# Variants of a minibinder against a YtzH-like protein

The target was a YtzH-like protein from Bacillaceae.

Target sequence: MTMNYHHQLQLLTDILKNQQDENYGTHDEYEQVEHLISNLLENNDVPDSIKSALMNVEQFAYAHNKDGNQGNFSPDELQKWITDIQQAEMDNKHY

Starting binder sequence: SNYLLEAKDILVSLGSEEGIDIANVSLELAEENNLSPSMILRYMIKMLEEVMKEKGATKESLKALKELEKLFEEARPEEVAADRAAA

This is the structural model for those sequences.
């Protein structure tokens, strides 16, 4: 397997789904989400529709990183952003 | 502390190009993004499952999947506990 932005997107959604399932995210995880998103936003191969969804997730990560683990997760917002990323990726793969 | 090394050994021991590729991509991703062991183990599990769906499961791949899942279940609580202690 050759590493490309699809692997990074898969990892990102897996982290977010795990945080949703556990209703908990570690401080390291939010920092790692920010790093993944920064790398994806700088990658010119990533379609603009996916980058738009990533910006929403970045704001989510900033909120939880600044507040630590004390903020409430919004399950609906988190699920929406996971869905938006997955839908944008599917649209670009022409399923 | 050695979760990623154990995971690498599990994947390489499959003897397939797919197992080696998953290990290499996952370790590069982990270093590039400072990923915790549980996060990269979750990624390895997902990638192995996708290979198994595409090319079929074997006794070896099913065993490897179970072993990776066990490592995740060991690593994740340690990481959560450490995070709560640091808070």

All structures and binding effects described here were computed, not measured.

## 1. N34S

With N34S, predicted binding stayed about where it was. In a binder loop, N34 only grazed target Q32, whereas S34 made a backbone hydrogen bond to it. That bond brought no evident advantage, and the starting design remained the running best.

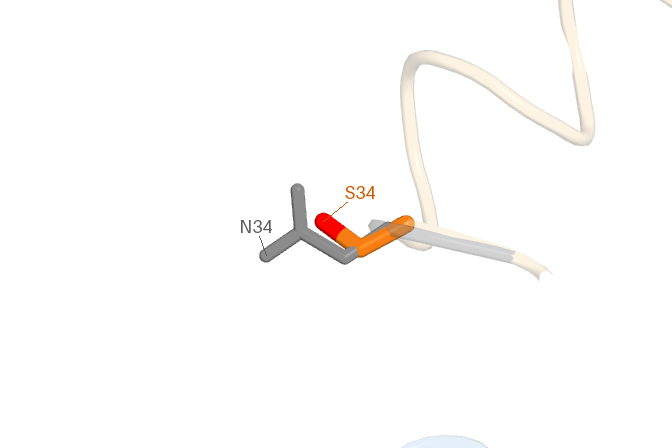
N34S, with no target residue near enough to draw; close-ups show old side chains in gray, new ones in orange and target residues in blue. Each close-up shows one of several predicted models, with close polar atoms joined by dashes; a bond that most other predictions lack is treated as absent in the text.

## 2. D83N/R84A

The D83N/R84A variant was expected to bind less tightly than the running best. On binder helix 4, D83 had hydrogen-bonded to target Y24 and H27, while R84 lay against that tyrosine. The replacements removed two charges and a long side chain. The variant could not be placed reliably on the target, and neither replacement could be blamed alone.

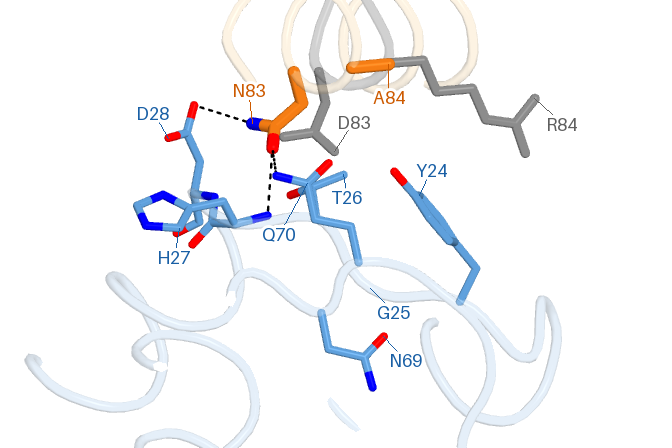
D83N/R84A near target Y24, T26 and H27.

## 3. L35S/R76N

Introduced into the running best, L35S/R76N produced a predicted loss in binding. The binder's loop residue L35 had rested against target L11 and Q32, and R76 on helix 4 had formed salt bridges with target E22 and E29. The new binding geometry was uncertain, but a short, neutral asparagine cannot supply those charge pairs.

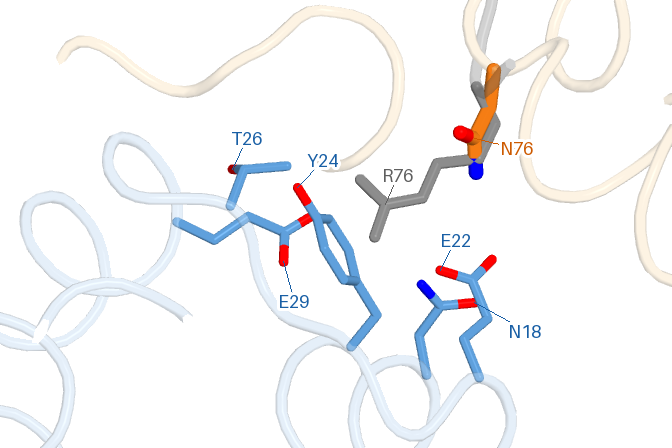
R76N, overlaid on the earlier pose, near target E22 and E29.

## 4. V51M

V51M left the binder's predicted affinity roughly unchanged. Neither valine nor the longer methionine kept in contact with the target from this helix 3 position, which probably explains the indifference. Valine stayed.

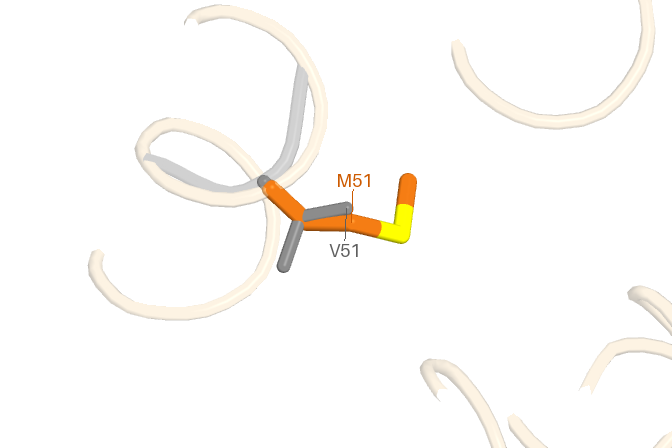
V51M, with the old binder overlaid on the new pose and no target residue within drawing range.

## 5. R76G

Owing to R76G, the modelled complex weakened. Glycine has no side chain to reach target E22 and E29, and no dependable bound arrangement emerged. This single replacement showed that binder R76 mattered, probably through its salt bridges, although glycine can also destabilize a helix.

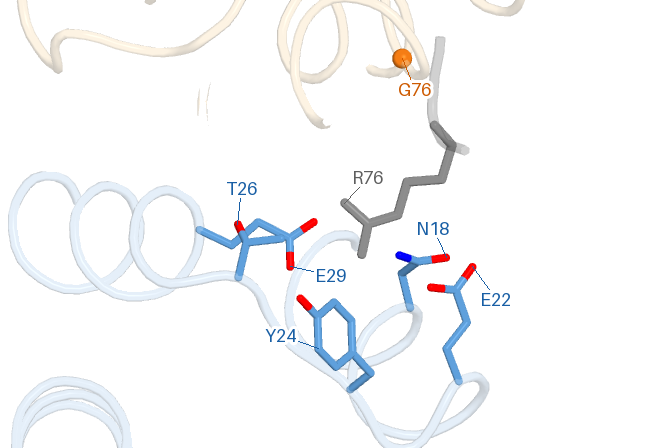
R76G near target N18, E22 and E29.

## 6. M47Q

In the M47Q variant, predicted binding was far stronger than in the running best. On binder helix 3, methionine had simply leaned against target Q10, whereas glutamine hydrogen-bonded to it. An amide can both donate and accept hydrogen bonds, which plausibly made it a better partner for another amide. Binder R42 also gained a salt bridge with target D21. This variant became the running best.

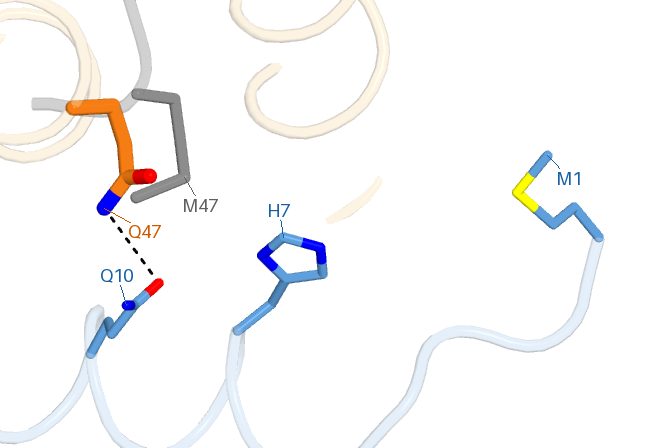
M47Q near target M1, H7 and Q10.

## 7. V25W/R84F

When it came to V25W/R84F, computed binding got far worse. Tryptophan on helix 2 still met target H7, and phenylalanine still met target Y24. Elsewhere, hydrogen bonds formed to target N39 and Q32, but binder helix 3 lost contacts with target Q10, D14 and D21. The bulky rings may have disturbed that helix's fit.

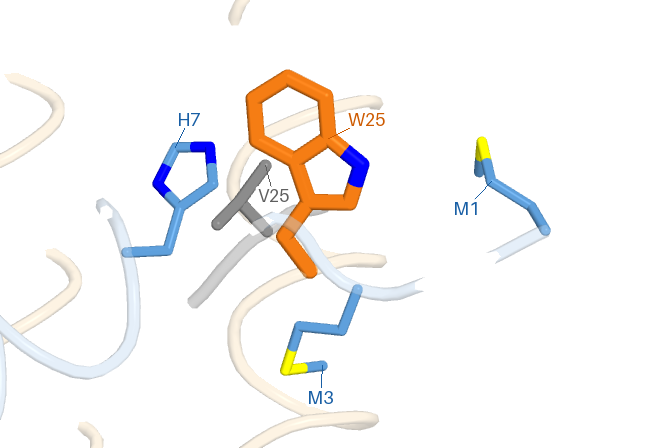
V25W near target M1, M3 and H7.

## 8. N33F/Y43F/K46M

The N33F/Y43F/K46M variant was predicted to bind more tightly than the running best. On binder helix 2, F33 kept asparagine's contacts with target H35 and L36 and also reached target Q8 and N39. F43 gave up tyrosine's hydrogen bond to target H7 but stayed against target Q10 and L11. M46, like lysine, lay against target D14, and binder E32 gained a hydrogen bond to target N39.

The broader reach of F33 offers a plausible explanation, though its effect was not isolated. All three replacements were carried forward.

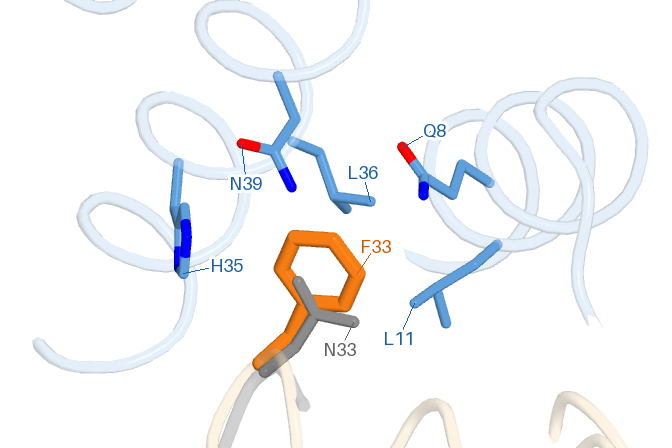
N33F near target Q8, H35, L36 and N39.

## 9. V25H/R76K

Once introduced, V25H/R76K produced a large loss in predicted binding. Binder H25 touched target M1 and M3 instead of H7. K76 kept the salt bridge to target E29 and hydrogen-bonded to target N18, but lost target E22. Lysine may span two carboxylates less well than arginine's broad guanidinium group, although the histidine could also have been responsible.

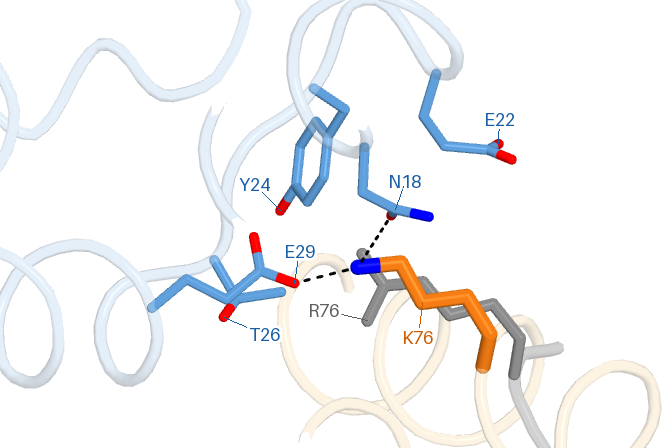
R76K near target N18, E22 and E29.

## 10. L35D/F43N

L35D/F43N rendered the binder far less potent at binding in the model. Both original side chains had covered target L11. D35 now only brushed target Q32, and N43 scarcely reached target M3 and L11. The binder shifted, and its L29 also lost that leucine. Stripping so much nonpolar surface from around a hydrophobic residue was probably costly.

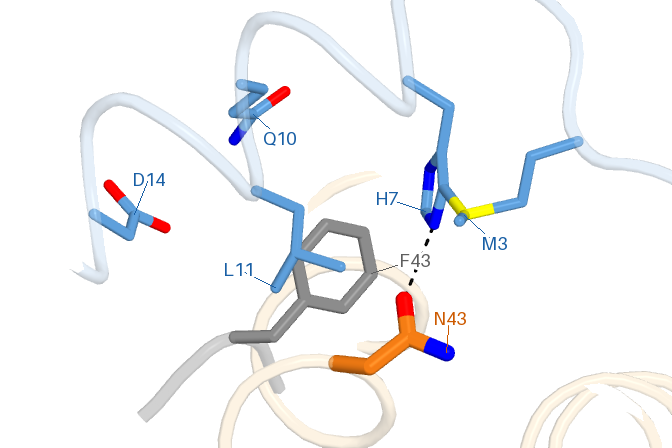
F43N near target M3, Q10 and L11.

## 11. E28Q/A87N

With E28Q/A87N, the modelled complex held about as well as before. Binder position 28 lost a marginal contact with target M3, while the terminal N87 gained a hydrogen bond to target H27. A bond from a flexible chain end may be worth little. Neither replacement was kept.

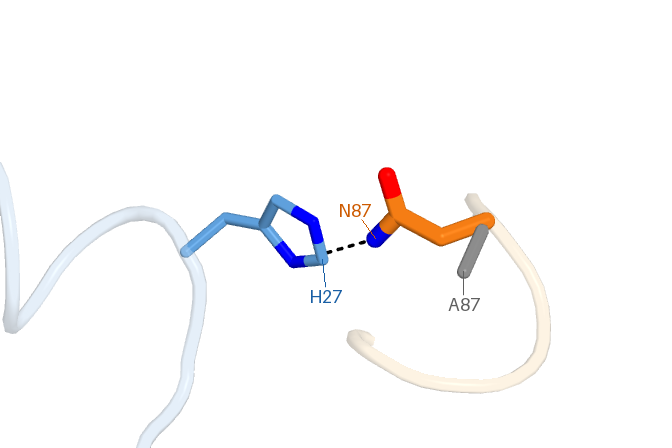
A87N near target H27.

## 12. L35N/M46K

In the L35N/M46K variant, the computed association was stronger than in the running best. Binder N35 stayed against target Q32 but let go of target L11, and the restored K46 still lay against target D14. Binder E28, L29 and I40 gained contacts with target M3, Q8 and L11, respectively, while binder E32 lost its hydrogen bond to target N39.

Binder I40 may have taken over in covering the leucine, but neither replacement could be credited alone. This variant became the running best.

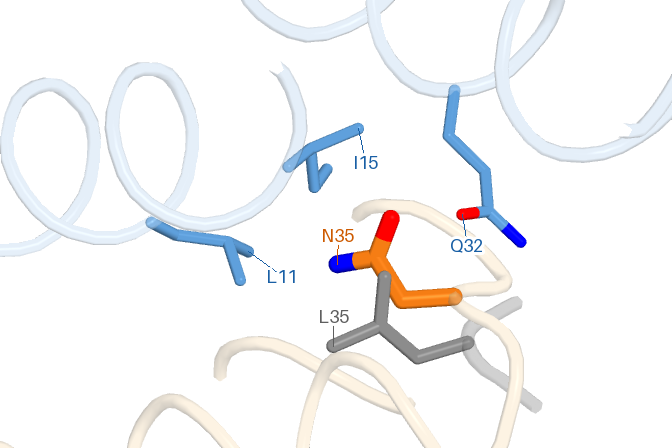
L35N near target L11, I15 and Q32.

## 13. L29F/R42H

As for L29F/R42H, predicted binding got much worse. Binder F29 touched the same residues as leucine had: target M3, H7, Q8 and L11. On helix 3, R42 had hydrogen-bonded to target N18 and the backbone of target D14, and paired with target D21. The shorter, mostly neutral histidine merely rested against target D14. Those lost polar bonds were a likely cause, although binder I40 also parted from target L11.

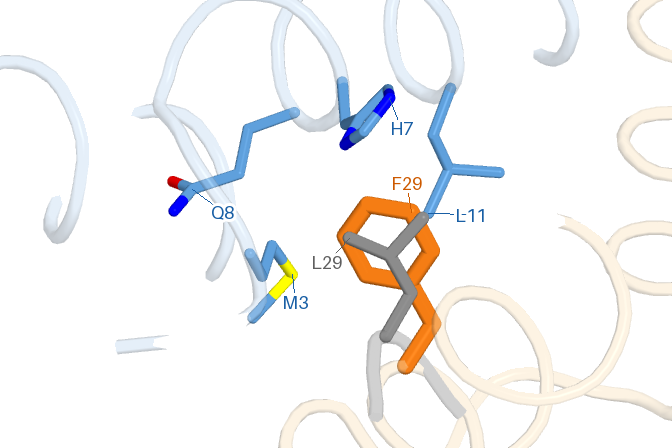
L29F near target M3, H7, Q8 and L11.

## 14. R76Y

The R76Y variant was expected to bind far less tightly than the running best. Tyrosine made no lasting target contact, forfeiting the salt bridges to target E22 and E29. Binder K46 gained a salt bridge with target D14, while binder R42 lost its hold on that residue. As with glycine, the result suggested that the two glutamates needed a positive partner.

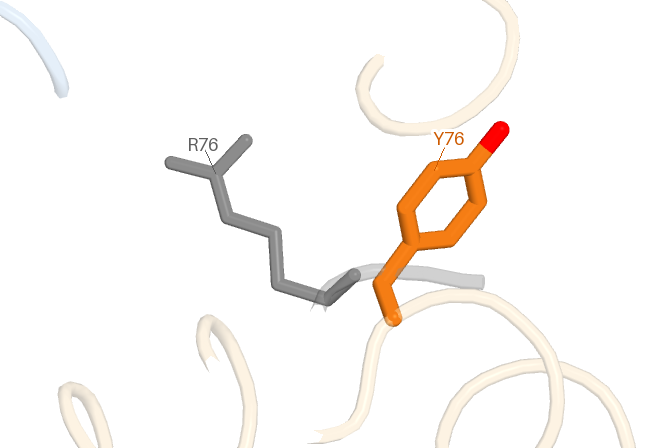
R76Y, with the old binder overlaid on the new pose and no target residue near enough to draw.

## 15. V25M/F33Y/N34V

Added to the running best, V25M/F33Y/N34V produced a loss in computed binding. Binder Y33 added a hydrogen bond to target Q8, and V34 settled against target L11 and Q32. M25 kept target H7 but not M3, and binder F43 lost target H7. These mixed changes did not clearly explain the decline.

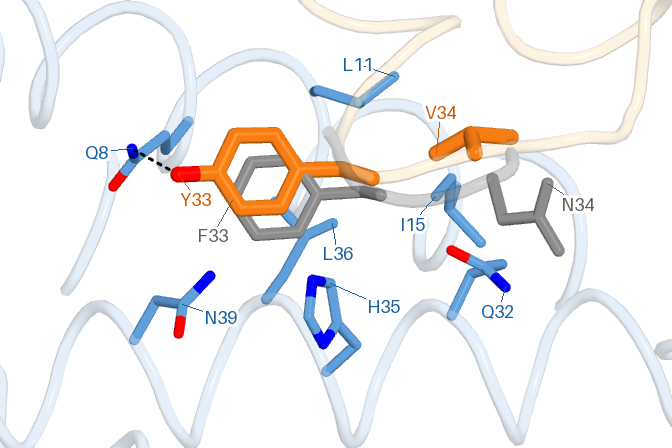
F33Y/N34V near target Q8, L11, Q32 and L36.

## 16. R84P

R84P made the binder neither clearly more nor less potent in predicted binding. Proline gave up the contact with target Y24, and hydrogen bonds from binder R42 to target N18 and binder D83 to target H27 disappeared. The contacts did not explain this tolerance, though proline may disrupt little so near the chain's end. Arginine was retained.

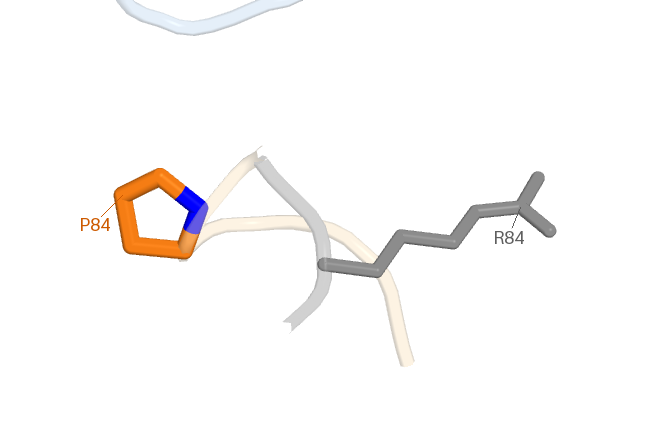
R84P, with the old binder overlaid on the new pose and no target residue close enough to show.

## 17. V25L/R42Y/D83F

Owing to V25L/R42Y/D83F, the predicted complex weakened greatly. Leucine enlarged the side chain facing target M3 and H7. Aromatic rings replaced the arginine that had bonded to target D14, N18 and D21 and the aspartate that had bonded to target Y24 and H27. Lost polar pairing was a plausible cause, but there was no trustworthy structure to check it against.

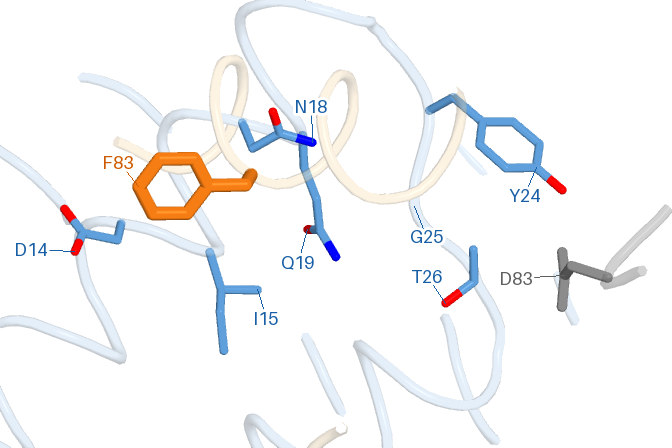
D83F, overlaid on the earlier pose, near target N18, Y24 and T26.

## The best design

The best design carried N33F/L35N/Y43F/M47Q and was predicted to bind far better than the start.

Final sequence: SNYLLEAKDILVSLGSEEGIDIANVSLELAEEFNNSPSMILRFMIKQLEEVMKEKGATKESLKALKELEKLFEEARPEEVAADRAAA

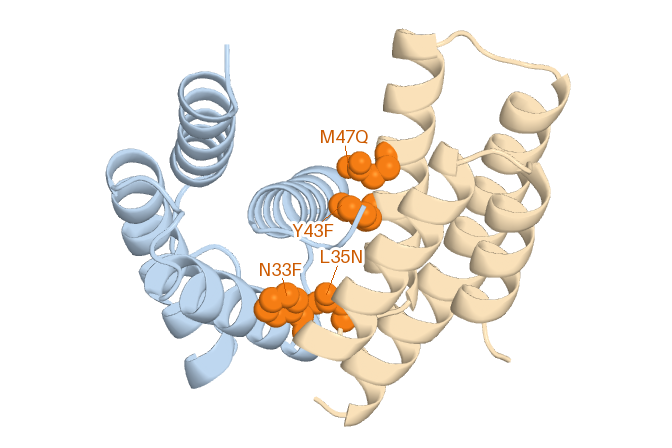
The final complex, with the target in pale blue, the binder in pale orange and side chains that differ from the start as orange spheres.

## What this target wants from a binder

The predictions favored arginines opposite the target's acidic residues: binder R76 for target E22 and E29, and probably binder R42 for target D14, D21 and neighboring N18. They also favored a hydrogen-bonding glutamine at binder position 47, facing target Q10, which gave the clearest gain from a single replacement. Binder D83, beside target Y24 and H27, appeared worth keeping, though it was never changed alone.

Around target L11, the favored surface was nonpolar, supplied by binder L29, I40 and F43, with F33 spreading over target H35 and L36. A neutral asparagine suited binder position 35. The evidence for F33, N35 and F43 came only from combined replacements. Binder positions 28, 51, 84 and 87 could tolerate change.

The predictions argued against replacing binder R76 or removing several nonpolar contacts around target L11 at once. Less certainly, since other replacements always accompanied them, they also disfavored aromatic rings at binder positions 42 and 83 and side chains larger than valine at position 25.